Scientist: The target is an alkylmercury lyase from the Terrabacteria group, possibly one domain of it: MRVDVLVFEGCPNGDASWELVRRVAQEECPLAELRLVDVPDAESAERLRFLGSPSVQVDGEDIEASRLGDESFSYSCRVYRTEEGTSGAVPESLVREALRRRVAQP

The starting nanobody, numbered sequentially along its chain, is: QVQLQESGGGLVQAGGSLRLSCAASGSTFIFDVMGWYRQAPGKLRELVAAISNIGRAEYADSVKGRFTISRDNAKNTVYLQMNSLKAEDTAVYYCNAKSLSYRRRADYWGQGTQVTVSS

Modelled complex:
């Protein structure tokens, strides 16, 4: 299983999102291959199916299920809407759910 | 400079036990994952066991129930208790340690220790 944290340079939420994924992976699947992927421009955003910074993909699939099939790939900031409100940081619940789903379906 | 030093390998009869140790030096931080891999002649290196810094362990199916991985974060050391050893466990065993912090993503390997299981 591969977990990619995709960010553009200077993303204010890149460090926090990486550290969140790092911690959750240690709890849920310590053998997951974690990668920090730099997205340098809009062409790369299209190629990487990047829905804005920060993104998290598990085996190439974005962790936010409501965005599956969304092809609005862009070199831009991303906002997550959760029950707690709106955030530029990746929600812990999304990461944990995505990892657990993959562990349950090896 | 991070260095991993394995110890505890050797020759043992089938059904016997060995305990491998791997101490990390030159690190001021706790590794996210420490583990053991093995490589037998003519085979690819394969995972044996891994353990996270919070104690979550995972094992290869071939060693489940026979091997136990543990770690001591204060000593930066990982252990592999190998029981009920079989001839197919004969391999060079490599210690692995991973740092996954945002600014320090690195993968460290020991030089390996030979384990030979005789009939």
């Amino acid at each position: 299983m591969r977990v990619d944290v995709l960010v553009f340079e200077g993303c204010p939420n890149g460090d926090a999102s990486w550290e969140l994924v790092r911690r959750v992976a240690q709890e849920e699947c310590p053998l997951a291959e974690l990668r920090l992927v730099d997205v340098p421009d809009a062409e790369s955003a299209e190629r990487l199916r990047f829905l804005g910074s920060p993104s998290v993909q598990v085996d190439g699939e974005d962790i936010e299920a409501s965005r599956l099939g969304d092809e609005s790939f862009s070199y831009s900031c991303r906002v997550y809407r959760t029950e707690e409100g709106t955030s530029g940081a990746v929600p812990e619940s999304l990461v944990r759910e995505a990892l657990r789903r993959r562990v349950a379906q090896p | 400079q991070v260095q991993l030093q394995e110890s505890g390998g050797g020759l043992v009869q089938a059904g016997g036990s060995l305990r491998l140790s791997c101490a990390a030096s030159g690190s001021t931080f706790i590794f996210d994952v420490m583990g053991w891999y093995r490589q037998a002649p003519g085979k690819l290196r394969e995972l044996v066991a891994a353990i996270s810094n919070i104690g979550r362990a995972e094992y290869a199916d071939s060693v489940k129930g026979r091997f136990t991985i543990s770690r001591d974060n204060a000593k930066n050391t990982v252990y592999l208790q190998m029981n009920s050893l079989k001839a197919e466990d004969t391999a060079v065993y490599y210690c692995n340690a991973k740092s996954l912090s945002y600014r320090r993503r690195a993968d460290y390997w020991g030089q390996g220790t030979q384990v030979t299981v005789s009939s």

Colleague: All structures and binding changes here are computed predictions, not measurements.

Scientist: The first round is L100F, in the nanobody's CDR3. What happens?

Colleague: The modelled interface deteriorates sharply. L100 rests against target R22, and its backbone hydrogen-bonds to target W18. With phenylalanine, the nanobody has no reliable placement, so there are no new contacts to inspect. The rigid ring may fit poorly, but that is only an inference.

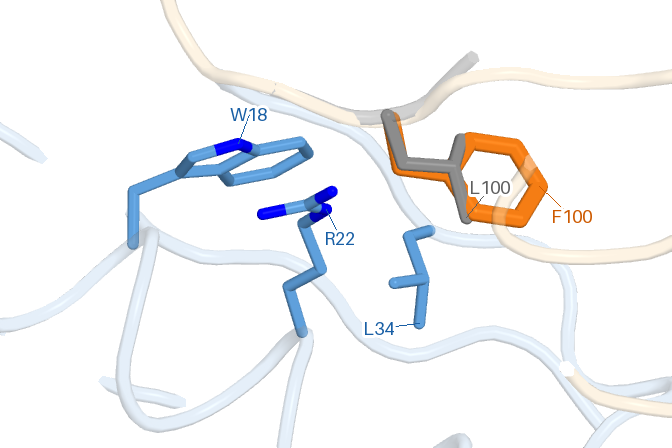
L100F is shown with the old side chain in gray, the new one in orange, and target W18, R22 and L34 in blue. Dashes in these pictures mark polar contacts in a single prediction; the description keeps to bonds found in a majority of the models.

Scientist: What about D32L, in CDR1?

Colleague: It ranks far below the starting design. D32 lies against target R22 and Q26, forming a salt bridge with the arginine and a hydrogen bond with the glutamine. Leucine is similar in size but its side chain can make neither bond, which plausibly explains why no convincing complex emerges.

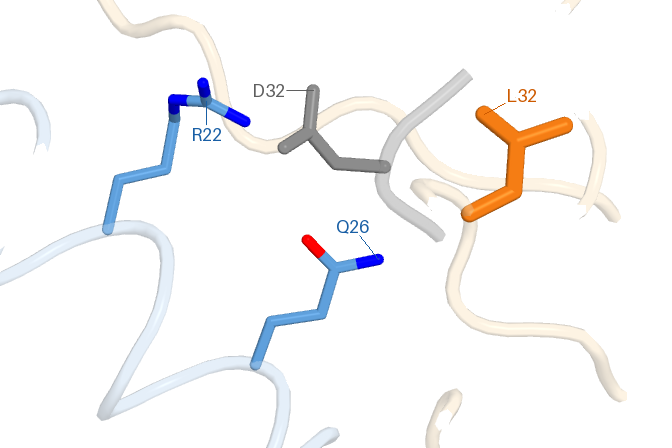
D32L is shown beside target R22 and Q26.

Scientist: And I54L in CDR2, together with L100F?

Colleague: The pair is predicted to diminish binding greatly. Nanobody I54 normally touches target E27, but the variant's pose is too uncertain to say whether leucine does too. L100F already causes a large drop alone, so we learn only that I54L does not rescue it.

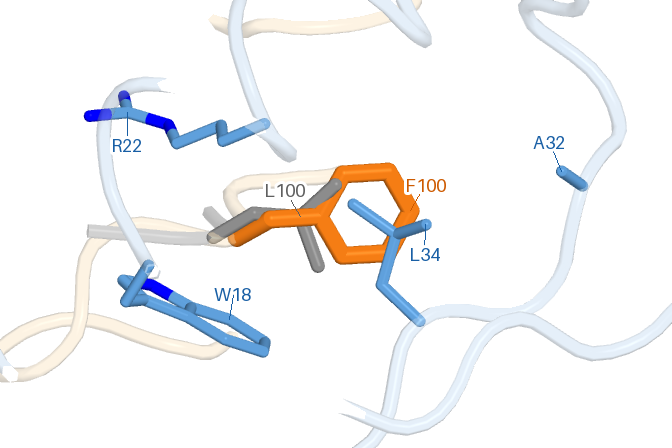
L100F is shown among target W18, R22, A32 and L34.

Scientist: How does S52F in CDR2 fare when combined with L100I?

Colleague: It ranks much lower, leaving the starting design as the running best. The nanobody's small S52 fits against target Q26 and P30 and hydrogen-bonds to the Q26 backbone. Phenylalanine removes that hydroxyl and could crowd the site, while isoleucine at 100 branches close to a backbone that bonds to target W18. Either could be responsible, and there is no dependable pose to consult.

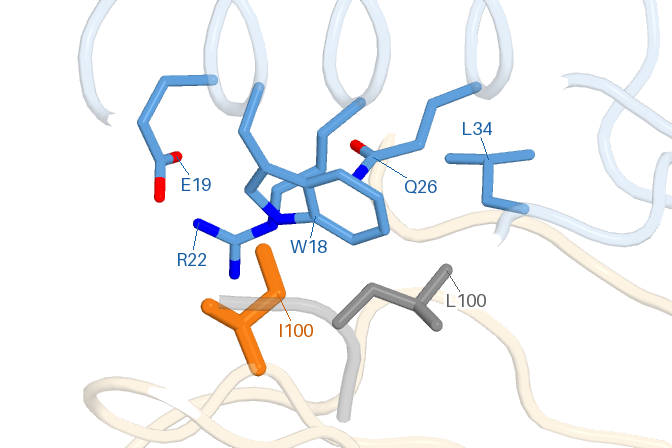
L100I is laid onto the earlier design's pose, with target W18, E19, R22, Q26 and L34.

Scientist: What does N53T do in CDR2?

Colleague: The ranking hardly moves, and the mutation is not kept. N53 hydrogen-bonds to target Q26, whereas threonine only grazes it. Nanobody D32 also stops packing against Q26. That suggests the hydrogen bond from position 53 is dispensable.

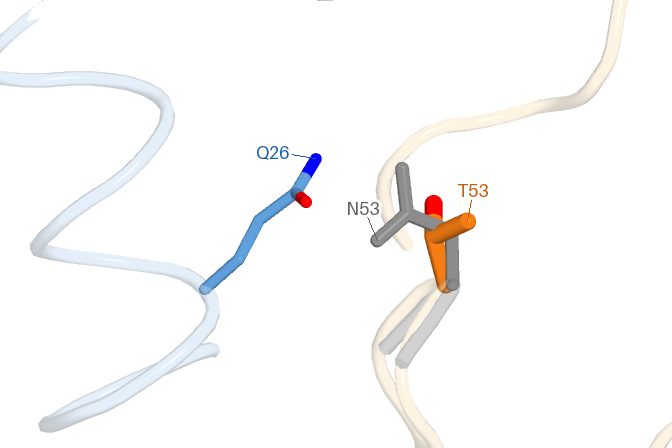
N53T is shown next to target Q26.

Scientist: The next round pairs R56K in CDR2 with S101G in CDR3. What is the outcome?

Colleague: The modelled interface improves, and this becomes the running best. R56 hydrogen-bonds to the backbone of target E27 and E28 and leans on E28 and P30; lysine keeps only the P30 contact. Glycine at 101, like serine, just brushes target W18 and R22, but it no longer reaches E19.

Elsewhere, nanobody E58 gains a hydrogen bond to the backbone of target L31, the L100 backbone gains one to target R22, and R103 settles against target L36. Meanwhile, nanobody Y102 loses its backbone bond to target E19, and R105 leaves target L36. Glycine's flexibility may let CDR3 reseat itself, though this round cannot separate the two mutations.

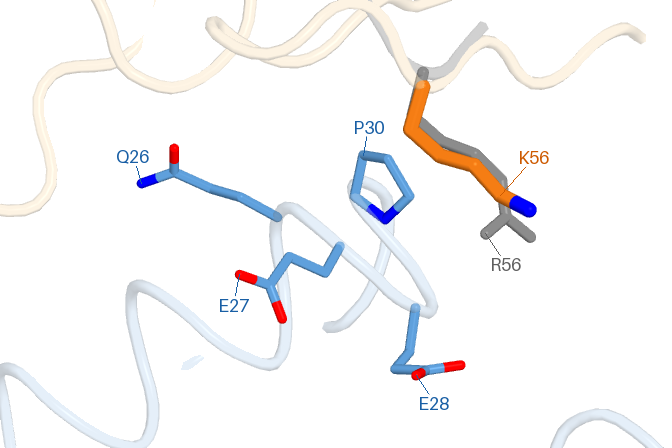
R56K is shown with target Q26, E27, E28 and P30.

Scientist: From there, what about V33L in CDR1, with G101S restoring the serine?

Colleague: Predicted binding is about the same, so neither is carried forward. Leucine meets target P30 as valine does, and serine again skims target E19. Nanobody Y102 regains its bond to target E19, R105 returns to target L36, and K56 reaches target E27. In exchange, nanobody A50 loses target L31, and S52 loses its bond and packing with target Q26. These shifts may cancel out, and they caution against calling the glycine essential.

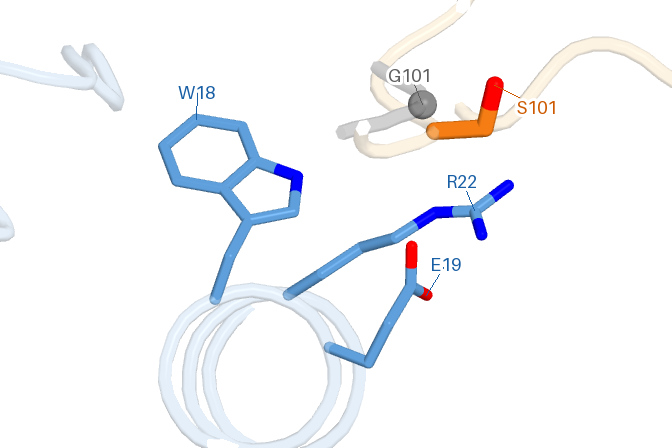
G101S is shown near target W18, E19 and R22.

Scientist: What comes of D32Q with K56L?

Colleague: They are predicted to destabilize the complex severely, leaving no trustworthy pose. Glutamine can hydrogen-bond, but lacks the charge for D32's salt bridge to target R22. Leucine replaces a lysine that rests on target P30. Losing the aspartate is a likely cause given D32L, although K56L may contribute.

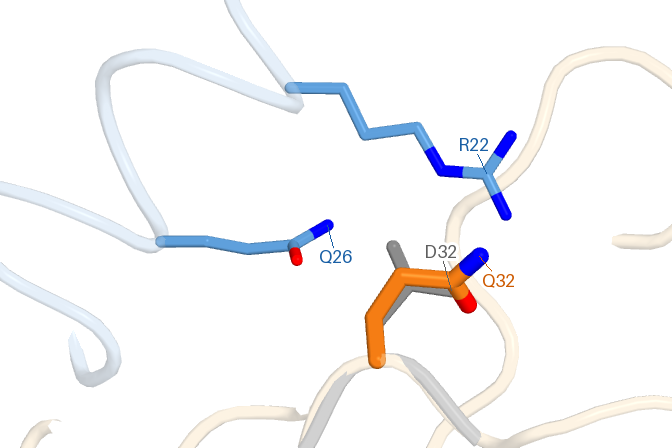
D32Q is laid onto the earlier design's pose, beside target R22 and Q26.

Scientist: And K56R together with Y102Q, in CDR3?

Colleague: That variant ranks far lower, and its placement is uncertain. Nanobody Y102 spreads across target G14, D15, W18 and L36, a surface that glutamine would probably cover less well than a broad ring. At 56, beside target P30, arginine is already compatible with the starting complex. Suspicion therefore falls on Y102Q, though it is not isolated.

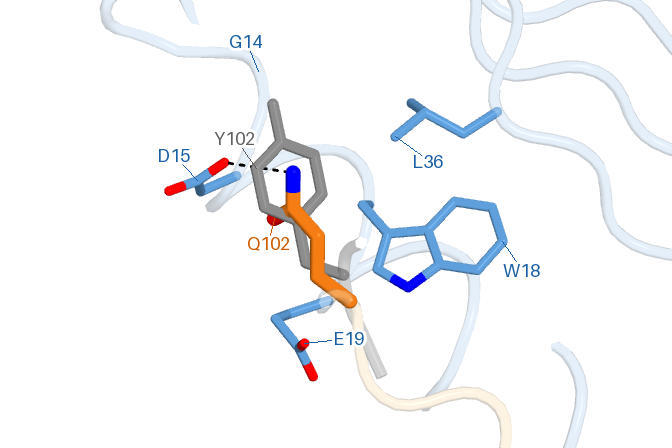
Y102Q is shown with target G14, D15, W18, E19 and L36.

Scientist: Suppose D32G is combined with Y102F?

Colleague: The modelled interface deteriorates badly, with no well-defined arrangement of the two proteins. Glycine removes the side chain that engages target R22 and Q26. Phenylalanine keeps the ring that lies on target W18 and its neighbors, dropping only the hydroxyl. D32G could account for the whole loss, so whether position 102 needs that hydroxyl stays open.

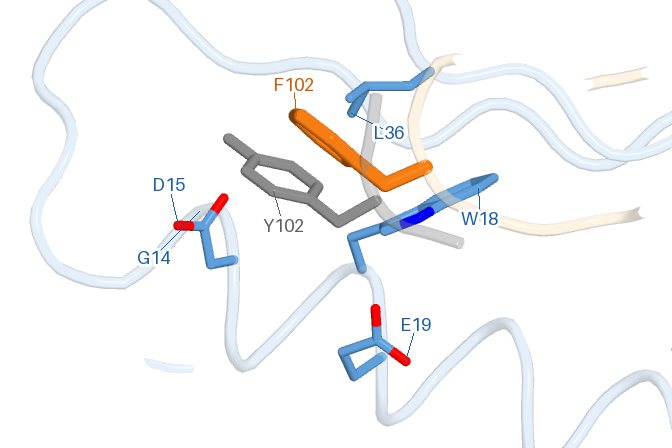
Y102F is shown among target G14, D15, W18, E19 and L36.

Scientist: What happens with L100Y alone?

Colleague: It is predicted to boost binding and joins the running best. Tyrosine retains the backbone hydrogen bonds to target W18 and R22, and adds packing against W18, R22 and L34. Nanobody R105 trades its contact with target W18 for a salt bridge to target E33, while nanobody E58 loses its bond to the target L31 backbone.

A ring suits those tryptophan, arginine and leucine neighbors, but cannot be the whole explanation, because L100F ranks so poorly. Tyrosine's hydroxyl may suit a partly exposed site, or the K56 and G101 background, absent from the phenylalanine variants, may accommodate a ring. The contacts do not settle it.

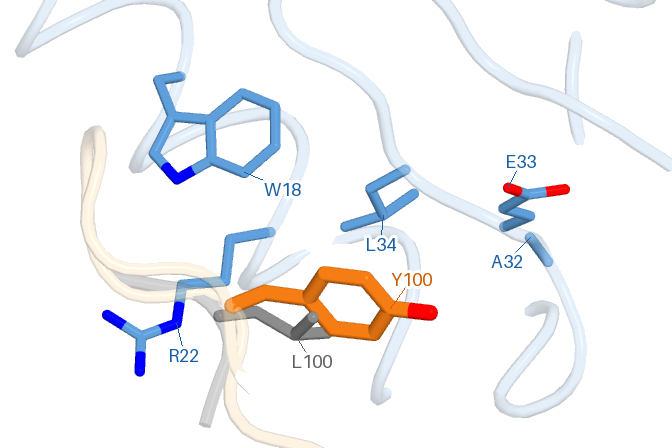
L100Y is shown with target W18, R22, A32, E33 and L34.

Scientist: How about the neighboring mutations S52P and N53D?

Colleague: Together they rank far below the running best and give no credible pose. Both original residues hydrogen-bond to target Q26. Proline removes the serine hydroxyl and constrains the CDR2 backbone, while aspartate brings negative charge toward a stretch containing target E27 and E28. Either effect could matter.

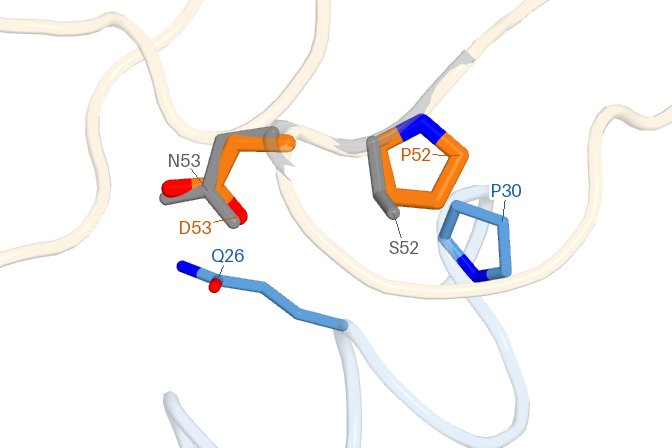
S52P and N53D are laid onto the earlier design's pose, near target Q26 and P30.

Scientist: What is the result of V33P?

Colleague: It is predicted to destabilize the complex greatly. Nanobody V33 sits against target P30, and with proline the binding geometry becomes unreliable. Since leucine is tolerated here, the trouble may be proline's restricted backbone and missing amide hydrogen, right beside nanobody D32.

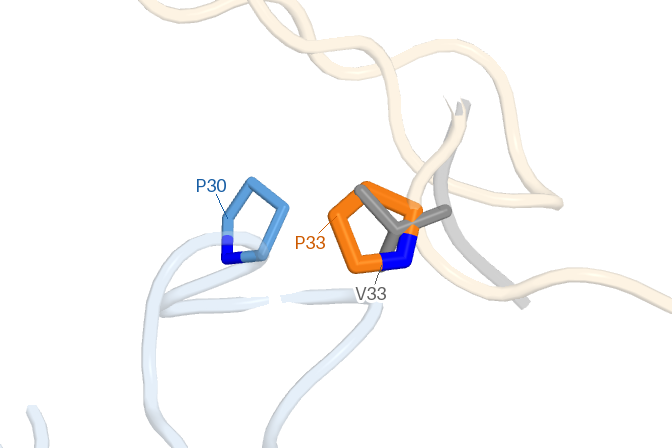
V33P is laid onto the earlier design's pose, next to target P30.

Scientist: And N53S in CDR2 with S99Y in CDR3?

Colleague: The pair ranks higher, and both enter the running best. Serine preserves the hydrogen bond to target Q26, and tyrosine at 99 makes only glancing contact with target R22, as the serine before it does. The contacts do not explain the gain, and neither mutation can take the credit alone.

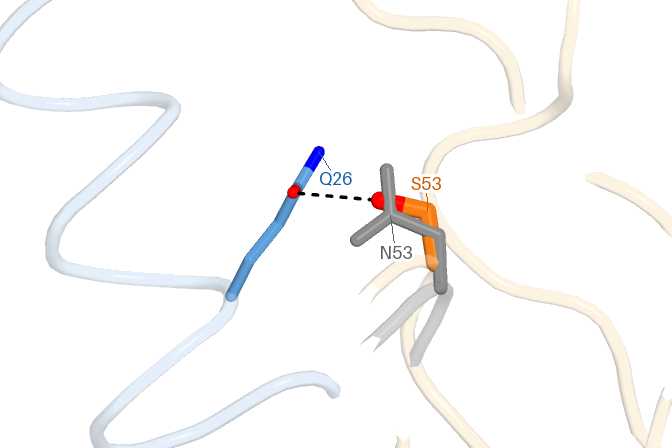
N53S is shown beside target Q26.

Scientist: What do G101A and R105E do in CDR3?

Colleague: The modelled interface holds roughly steady, and the running best stays. Alanine adds only a faint touch on target E19 to those on W18 and R22. Reversing the charge at 105 removes the salt bridge to target E33 and a hydrogen bond to the target L34 backbone, and the glutamate rests on target W18 instead. Those bonds apparently matter little, or the new contacts compensate.

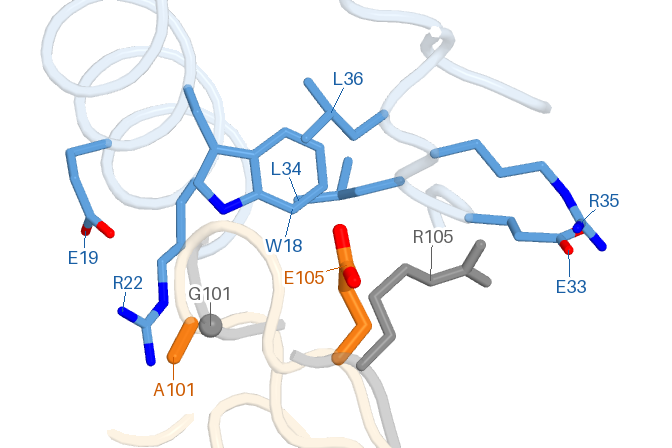
R105E and G101A are shown with target W18, E19, R22, E33, L34, R35 and L36.

Scientist: And S53R with R105Y?

Colleague: The variant ranks about level and is not kept. Arginine at 53 lies against target Q26 instead of hydrogen-bonding to it, and nanobody D32 loses its packing there. Tyrosine at 105 gives up the bonds to target E33 and L34 and finds no lasting contact. Both positions appear permissive.

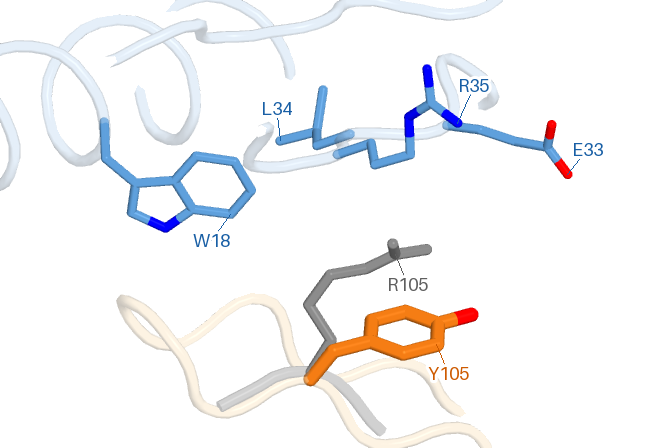
R105Y is shown near target W18, E33, L34 and R35.

Scientist: Which design is best overall?

Colleague: The one carrying N53S, R56K, S99Y, L100Y and S101G. It ranks far above the start, and its interface is predicted with confidence. Its sequence is: QVQLQESGGGLVQAGGSLRLSCAASGSTFIFDVMGWYRQAPGKLRELVAAISSIGKAEYADSVKGRFTISRDNAKNTVYLQMNSLKAEDTAVYYCNAKYYGYRRRADYWGQGTQVTVSS

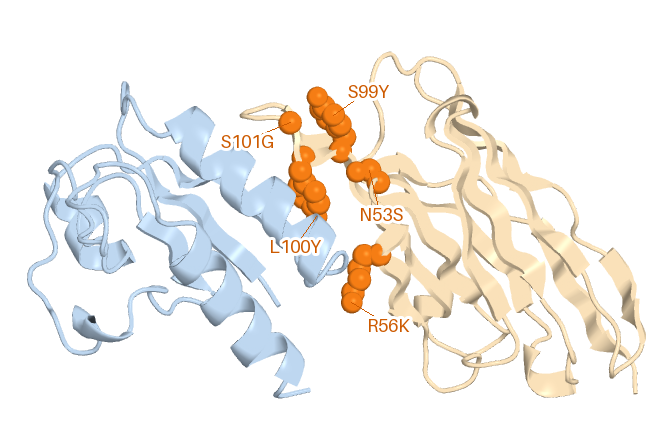
The whole final complex is shown with the target in pale blue, the nanobody in pale orange, and side chains that differ from the start as orange spheres.

Scientist: So what does this target want from a binder?

Colleague: The predictions favor a binder that holds the target helix bearing W18, R22 and Q26. That means aspartate at nanobody position 32 to pair with target R22 and Q26, tyrosine at 100 against target W18, R22 and L34, and probably an aromatic ring at 102 over target G14, D15, W18 and L36. A small hydrogen-bonding residue seems to suit position 52. Nanobody V33, L47, A50, K56 and E58 cover the target's P30 and L31 loop, and nanobody R103 forms a salt bridge with target D38, though its importance is untested.

Nanobody positions 53, 101 and 105 accept several side chains, with only small ones tried at 101. The predictions argue against replacing D32, putting proline at 33, or treating phenylalanine as interchangeable with tyrosine at 100. On the weaker evidence of paired mutations, they also discourage bulk or proline at 52 and removing the ring at 102.